The target was the UBC core domain-containing protein from Adineta ricciae.

Target sequence: MATGTNTRILEAYSGLVEWARSTAGTPGRIYEHQGSSLEQSGDNVPTDERYNNSASSDSINYAIIIRGLVYPSNDPPFNGRGLPIEIRVPDGYPAEPPEVYMRIQLRHPNIEKNGRICTELLDPETGYEDMSLIEVVKLVVQLMKEPETDTGVDSEALYLYEEVQSTYNQNITAAVMAQERR

Starting nanobody, numbered sequentially along the chain: DVQLVESGGGLVQPGGSLRLSCAASGRLSWLRPMGWFRQAPGKEREFVVAISWGGRTKDAVSLEGRFTISRDNAKNTVYLQINSLRPEDTAVYYCASARKRNLKGVEDPSSYDYWGQGTLVTVSS

Backbone model:
Amino acid sequence: MATGTNTRILEAYSGLVEWARSTAGTPGRIYEHQGSSLEQSGDNVPTDERYNNSASSDSINYAIIIRGLVYPSNDPPFNGRGLPIEIRVPDGYPAEPPEVYMRIQLRHPNIEKNGRICTELLDPETGYEDMSLIEVVKLVVQLMKEPETDTGVDSEALYLYEEVQSTYNQNITAAVMAQERR
Amino acid sequence: DVQLVESGGGLVQPGGSLRLSCAASGRLSWLRPMGWFRQAPGKEREFVVAISWGGRTKDAVSLEGRFTISRDNAKNTVYLQINSLRPEDTAVYYCASARKRNLKGVEDPSSYDYWGQGTLVTVSS
Repeated sequence: MATGTNTRILEAYSGLVEWARSTAGTPGRIYEHQGSSLEQSGDNVPTDERYNNSASSDSINYAIIIRGLVYPSNDPPFNGRGLPIEIRVPDGYPAEPPEVYMRIQLRHPNIEKNGRICTELLDPETGYEDMSLIEVVKLVVQLMKEPETDTGVDSEALYLYEEVQSTYNQNITAAVMAQERR
Repeated sequence: DVQLVESGGGLVQPGGSLRLSCAASGRLSWLRPMGWFRQAPGKEREFVVAISWGGRTKDAVSLEGRFTISRDNAKNTVYLQINSLRPEDTAVYYCASARKRNLKGVEDPSSYDYWGQGTLVTVSS
């Protein structure tokens, strides 16, 4: 049983899972939950919670790593496809923002080459104020549909989005359709 | 070249209701909070309510929940539902778009860099 910080994080995680379940199979579904680091691996103790920091730049301990699919739109360029994301919830959540990673190769103005989603709303220095995990998913879905153009981290994708949108859309469609063939 | 256009104002009886709309055009970021202010004749512009991109709101304490903001990001439109209208609610109502992405300081008019032209609400006495 968790004490202190873990209780609030587990409540947030349960809220996300219940929300995903309540929307499953509906036309308005934007998120499909796939699992988390809390899944048992043959006994009652969550195996991923035993992680300590490594000695690298990945020294932040995450309380939960959540996997799921986001569905930005049934229309082009996304064509109804689920895009895999990973939500990394730090021990200091909700005061500290989660980090979100896109787990397919996708060129988008607000996604770094390693897949990290970058927006002022997830940056503690500029705009983050406590967000539920449901709000984080909604932010990601909206950002996929309508990039934030003031603060792009992929300048090539930003240029295409703003100046050659047909090519941008073709690149998005190619990326989302390719994931099925693997 | 952002424009905010309010609509839905008019003459209404005390106790009635109105729904104001604010349509945004141009390259306005959907991440921006949107706010409603009002200005009665001879008075300073007064904060009514603001809403974040995700639906969180911040209300003026003095208005006791009679004003409900909502937004439709797909239509790029913000709404103000005004219930139980009183003669003192007579004012020009302004829609505005905040500079920052969060709700800090949204009650201060200086936090907004785009403003509509306003729509008049008159509550007969």

All structures and changes in binding described here were computed, not measured.

The first candidate carried W53E in CDR2 of the binder, where the tryptophan lay against the target's L121, K138 and L139. With this edit, the complex was predicted to form far less readily. The glutamate variant could not be placed reliably on the target. A short, charged side chain was probably a poor substitute for a broad ring over two leucines, even with a lysine nearby.

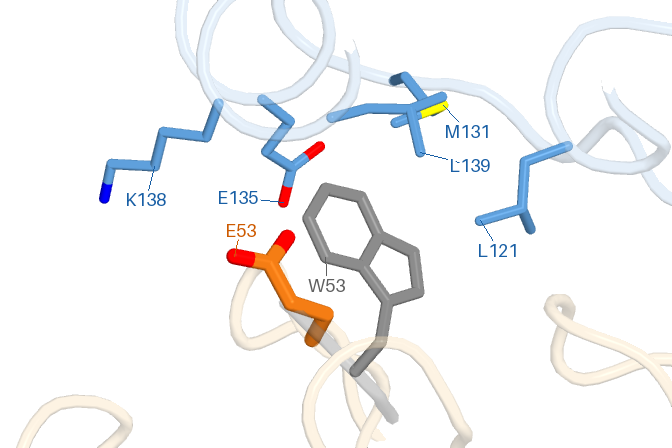
W53E beside target L121, M131, E135, K138 and L139, with the old side chain in gray, the new one in orange and target residues in blue. The close-ups each come from a single predicted structure, whose polar contacts are dashed; the text follows the consensus of the predictions, so the two can differ.

The next candidate made R27H in CDR1, changing an arginine that only grazed the target's E162. The prediction placed it below the starting design, and its position on the target was uncertain. So light a contact explained little, although histidine, shorter and mostly neutral, may have lost a longer-range attraction to this acidic surface.

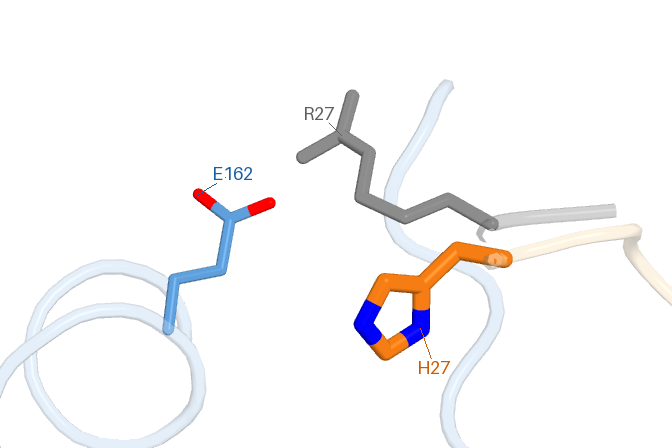
R27H near target E162, with the variant laid onto the earlier design's pose.

Also in CDR1, S29K replaced a serine that brushed the target's E148. The binder's predicted hold on the target loosened, and no dependable pose emerged. Lysine might have been expected to pair with the glutamate, but opposite charges help most when the geometry lets them meet, and this position may have suited only a short side chain.

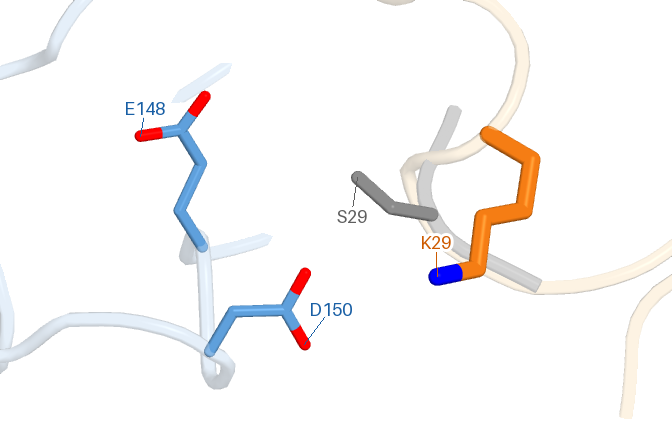
S29K beside target E148 and D150.

In CDR3, N102K replaced an asparagine that hydrogen-bonded to the backbone of target G127 and rested against E129. Introducing it raised predicted binding. The lysine hydrogen-bonded to the backbone of target P124 and lay along T126, G127 and E129, while the binder's K104 gained a backbone hydrogen bond to E129. Its length probably let it follow more of this target loop and still present a donor at its tip. N102K was carried forward.

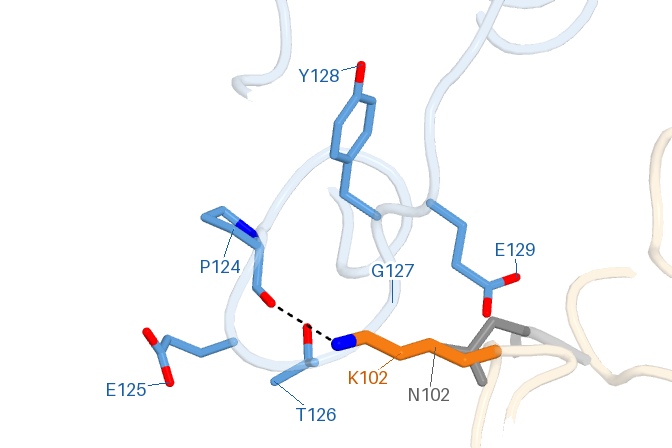
N102K along the target loop of P124, E125, T126, G127, Y128 and E129.

The edit W30F changed a CDR1 tryptophan that packed against target L139, Q142, L143 and E146 and hydrogen-bonded to the backbone of E146. For this candidate, predicted binding was far lower than for the best design so far, with no trustworthy placement. Phenylalanine is aromatic too, but it is smaller and lacks the ring NH, so it probably gave up both coverage and a hydrogen bond.

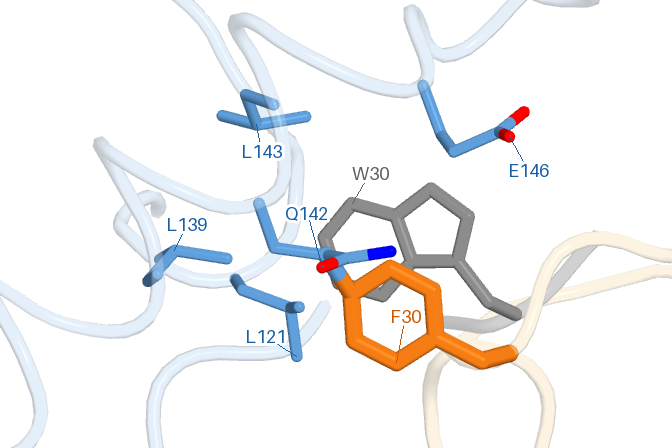
W30F among target L121, L139, Q142, L143 and E146.

S29K was then tried in the design carrying K102, where the binder's S29 formed a hydrogen bond to target E148. It made for a worse predicted binder, whose pose was unresolved. As before, a small hydroxyl group seemed to suit this spot better than a long, positively charged chain.

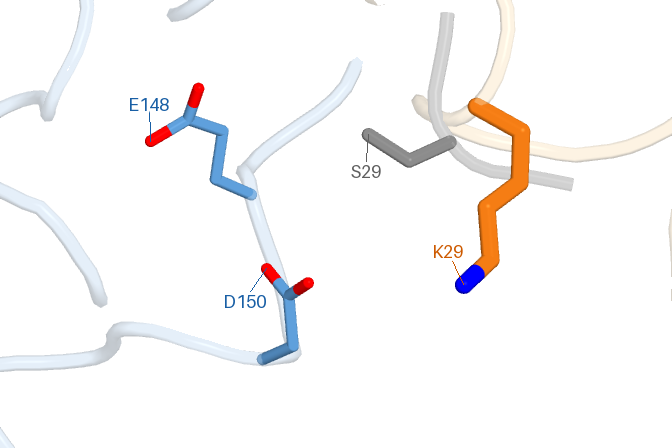
S29K near target E148 and D150.

The following candidate combined L31F in CDR1 with R56V in CDR2. The leucine had packed against target L121 and E148, and the arginine had formed a salt bridge with E135 and a hydrogen bond to the backbone of D130. The complex was predicted to form far less readily, and no reliable arrangement was found. Valine could make neither polar contact, and phenylalanine may have crowded its site, but the two effects could not be separated.

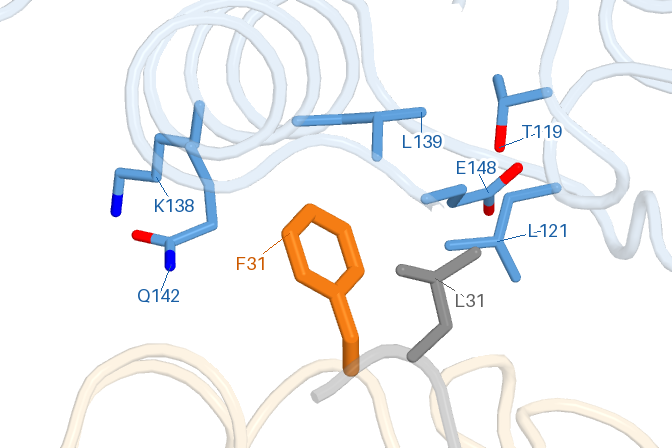
L31F among target T119, L121, K138, L139, Q142 and E148.

K102L replaced the CDR3 lysine that reached the backbone of target P124 and ran along T126, G127 and E129. The prediction ranked it below the best design so far and left its placement in doubt. Leucine offers hydrocarbon surface but has neither the reach nor the amino group of lysine, which probably made it a poor partner for this polar loop.

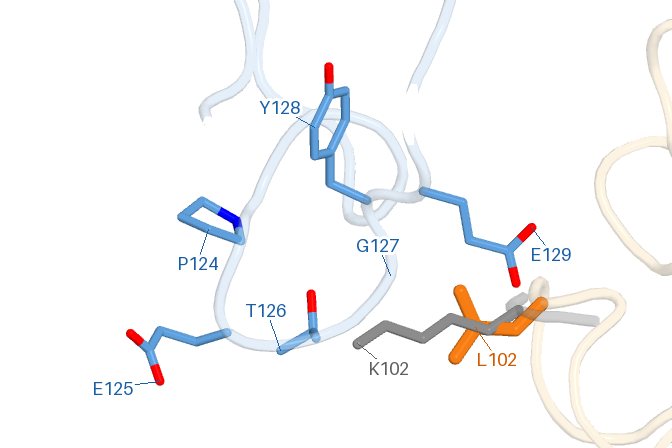
K102L beside target P124, E125, T126, G127, Y128 and E129.

R56I, made alone, removed the CDR2 arginine that engaged target E135 and the backbone of D130. The predicted hold loosened greatly, and the variant had no convincing pose. A branched, nonpolar side chain probably left these acidic residues and their backbone oxygens without a partner.

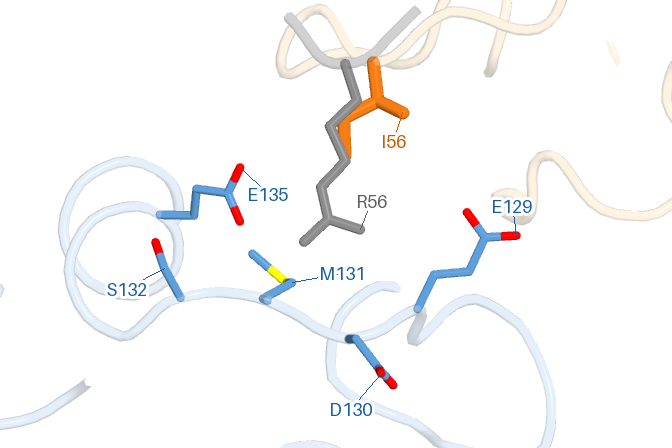
R56I beside target E129, D130, M131, S132 and E135.

R56H exchanged the same arginine, with its bonds to target D130 and E135, for histidine. This edit raised predicted binding. The histidine packed against target E129 and D130 and hydrogen-bonded to the backbone of both, although the salt bridge was gone. Elsewhere, the binder's L28 gained packing against target E148 and D150, and its K104 lost the backbone bond to E129. The position apparently needed a well-placed hydrogen bond donor more than a full positive charge. R56H joined N102K in the best design so far.

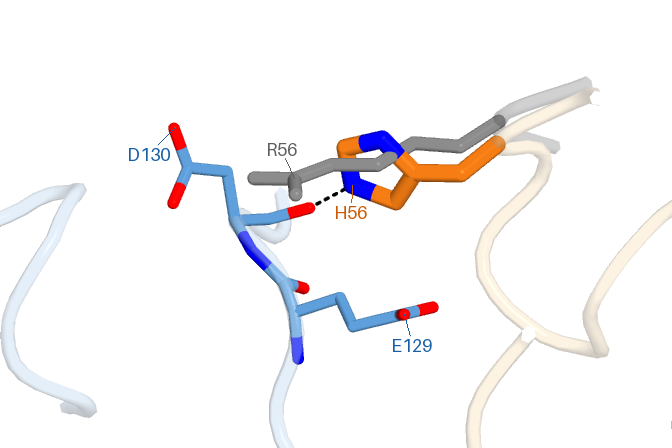
R56H beside target E129 and D130, with the old binder laid onto the new pose.

Another candidate paired L31I in CDR1 with L103Y in CDR3. The binder's L31 had packed against target L121 and E148, and its L103 had made a backbone hydrogen bond to E129. Predicted binding was far lower, and the complex could not be modelled with confidence. Isoleucine branches closer to the main chain than leucine, and tyrosine is bulkier, so either could have disturbed its loop.

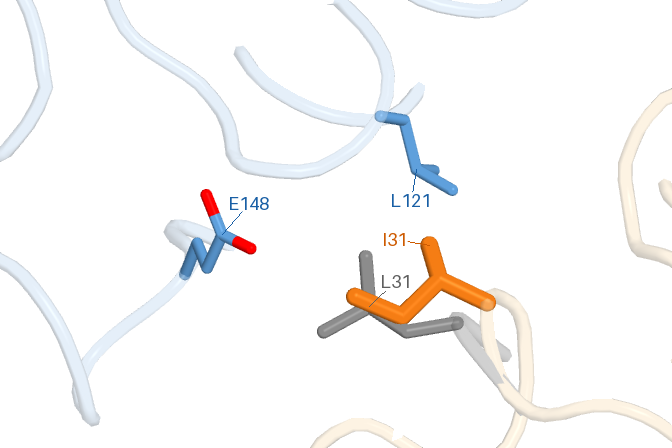
L31I near target L121 and E148, with the variant laid onto the earlier design's pose.

L31V alone shortened the leucine lying against target L121 and E148. It made for a far worse predicted binder. The valine still touched both residues, though the binder's W53 lost its packing against target M131. These contacts hardly accounted for so large a drop. One possibility was that valine, branched at its beta carbon like isoleucine, fitted the shape of CDR1 poorly.

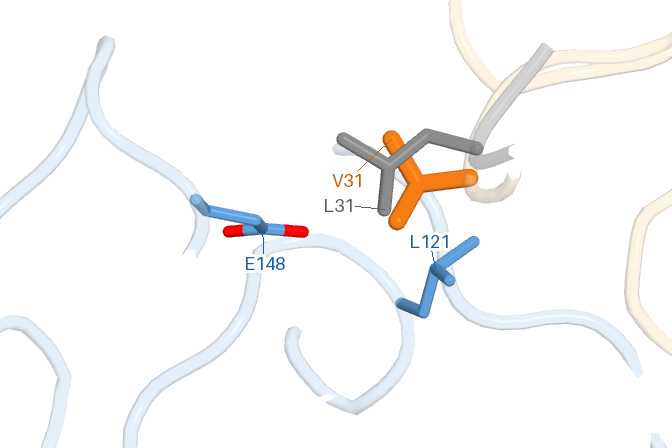
L31V beside target L121 and E148.

L28V changed a CDR1 leucine that packed against target E148 and D150 and made a backbone hydrogen bond to E146. The complex was predicted to form less readily. Of those contacts, valine kept only the packing with E148, and the binder's W30 also lost touch with target L121. Leucine's longer reach probably helped to seat this stretch of CDR1.

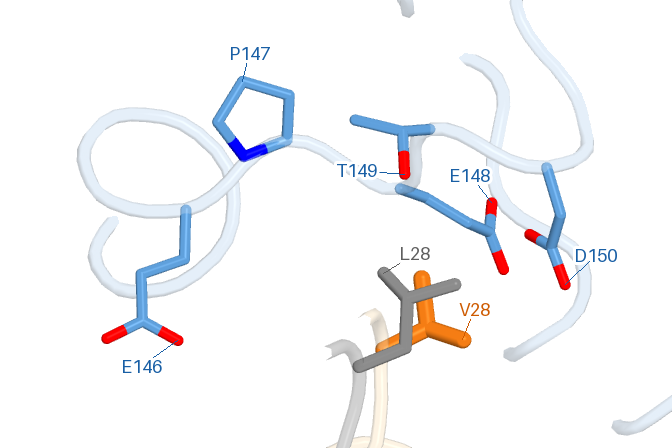
L28V along target E146, P147, E148, T149 and D150.

H56F replaced the CDR2 histidine that packed against target E129 and D130 and hydrogen-bonded to their backbone. The prediction put it far below the best design so far, without a credible pose. Phenylalanine kept a flat ring but had no nitrogen to donate a hydrogen bond. Together with the results for isoleucine and arginine, this suggested that polar bonding mattered more here than ring shape.

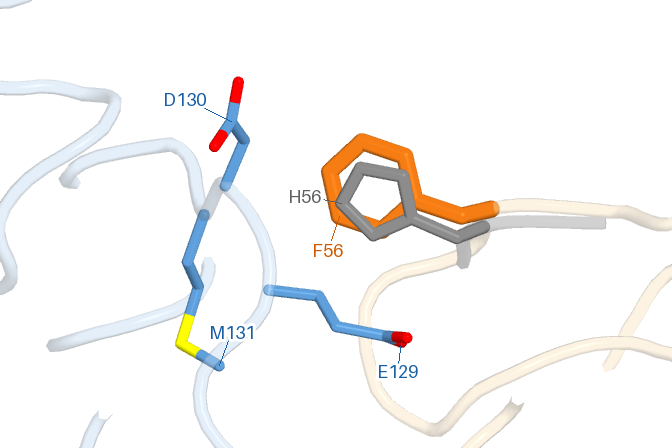
H56F near target E129, D130 and M131, with the variant laid onto the earlier design's pose.

W30F was next made in the design carrying H56, where the tryptophan packed against target L121, L139, Q142, L143 and E146. The predicted hold loosened sharply, and the placement was again unreliable. This time the tryptophan had no hydrogen bond to lose, which pointed to the breadth of its ring as the likelier requirement.

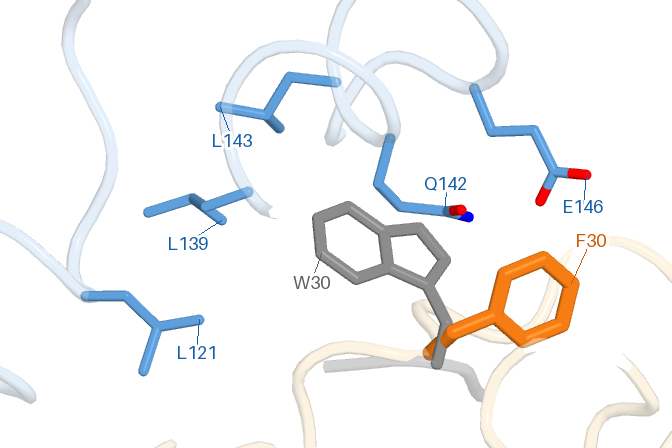
W30F beside target L121, L139, Q142, L143 and E146.

A further candidate combined L31A in CDR1 with G54S in CDR2. The leucine had rested against target L121 and E148, and the glycine had only skimmed E135. Introducing the pair raised predicted binding. The alanine kept just a faint contact with L121, while the serine packed against target M131. That new packing may have helped, and the small, unbranched alanine may have avoided the strain suspected with valine, but neither edit was tested alone. Both were carried forward.

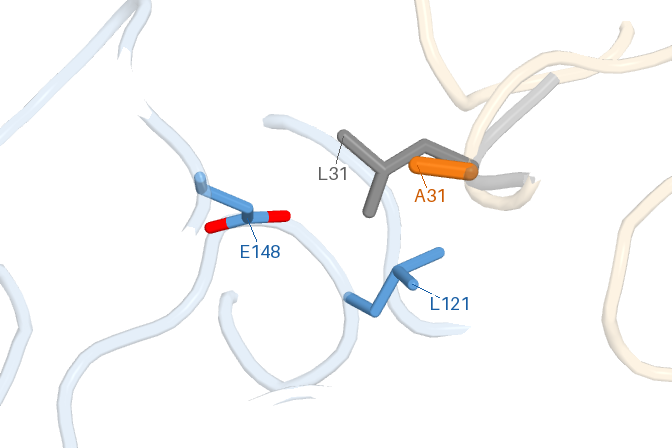
L31A beside target L121 and E148.

K102N restored the original CDR3 asparagine in place of the lysine, which bonded to the backbone of target P124 and lay along T126 and G127. For this candidate, predicted binding was lower. The asparagine packed against G127 and E129 but did not reach P124. The binder's A31 gained packing against target L121 and its H56 a hydrogen bond to E135, but its L28 lost its contacts with E146, E148 and D150. The result supported the earlier inference that lysine's reach was useful here.

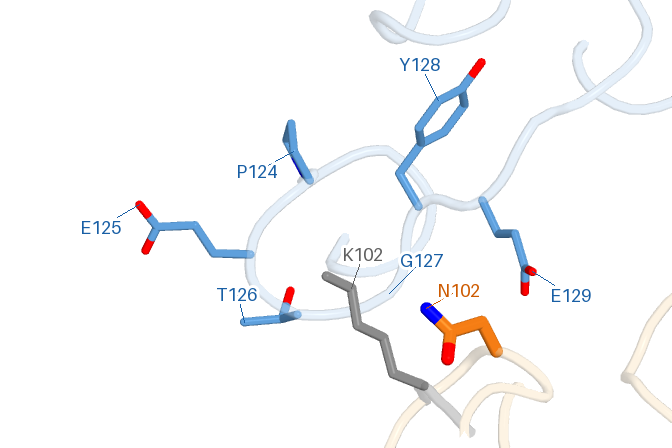
K102N along target P124, E125, T126, G127, Y128 and E129.

The best design overall carried L31A, G54S, R56H and N102K. It was predicted to bind far better than the starting nanobody, and its interface was modelled with confidence.

Final sequence: DVQLVESGGGLVQPGGSLRLSCAASGRLSWARPMGWFRQAPGKEREFVVAISWSGHTKDAVSLEGRFTISRDNAKNTVYLQINSLRPEDTAVYYCASARKRKLKGVEDPSSYDYWGQGTLVTVSS

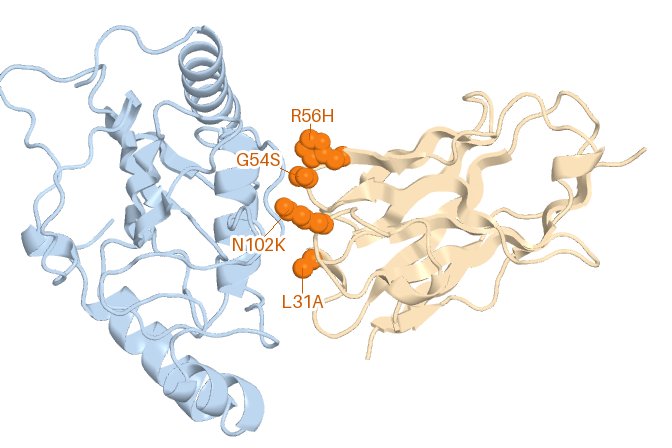
The whole final complex, with the target in pale blue, the binder in pale orange and the side chains that differ from the start as orange spheres.

Taken together, the predictions favored a binder with broad aromatic side chains at the center of the interface. Its W30 and W53 shared the target's L121 and helical L139, with W30 extending to Q142, L143 and E146, and W53 to M131, E135 and K138. Binder L28 added packing against target E148 and D150 and a backbone hydrogen bond to E146.

Around this center, the predictions favored hydrogen bond donors that could reach the backbone of the target's loops: histidine at binder position 56 for D130, and lysine at 102 for P124. Arginines met the acidic side chains. The binder's R27 paired with target E162 and hydrogen-bonded to T149, and its R101 paired with E120, E148 and D150, although R101 was never varied. Small side chains suited binder positions 29, 31 and 54, with the caution that A31 and S54 were favored only as a pair.

The predictions argued against a smaller ring at binder position 30, glutamate at 53, histidine at 27, valine at 28 or 31, nonpolar side chains at 56, and leucine or asparagine at 102. They also disfavored lysine at 29, so even on this acidic surface, positive charge appeared useful only where the side chain fitted and could reach a partner.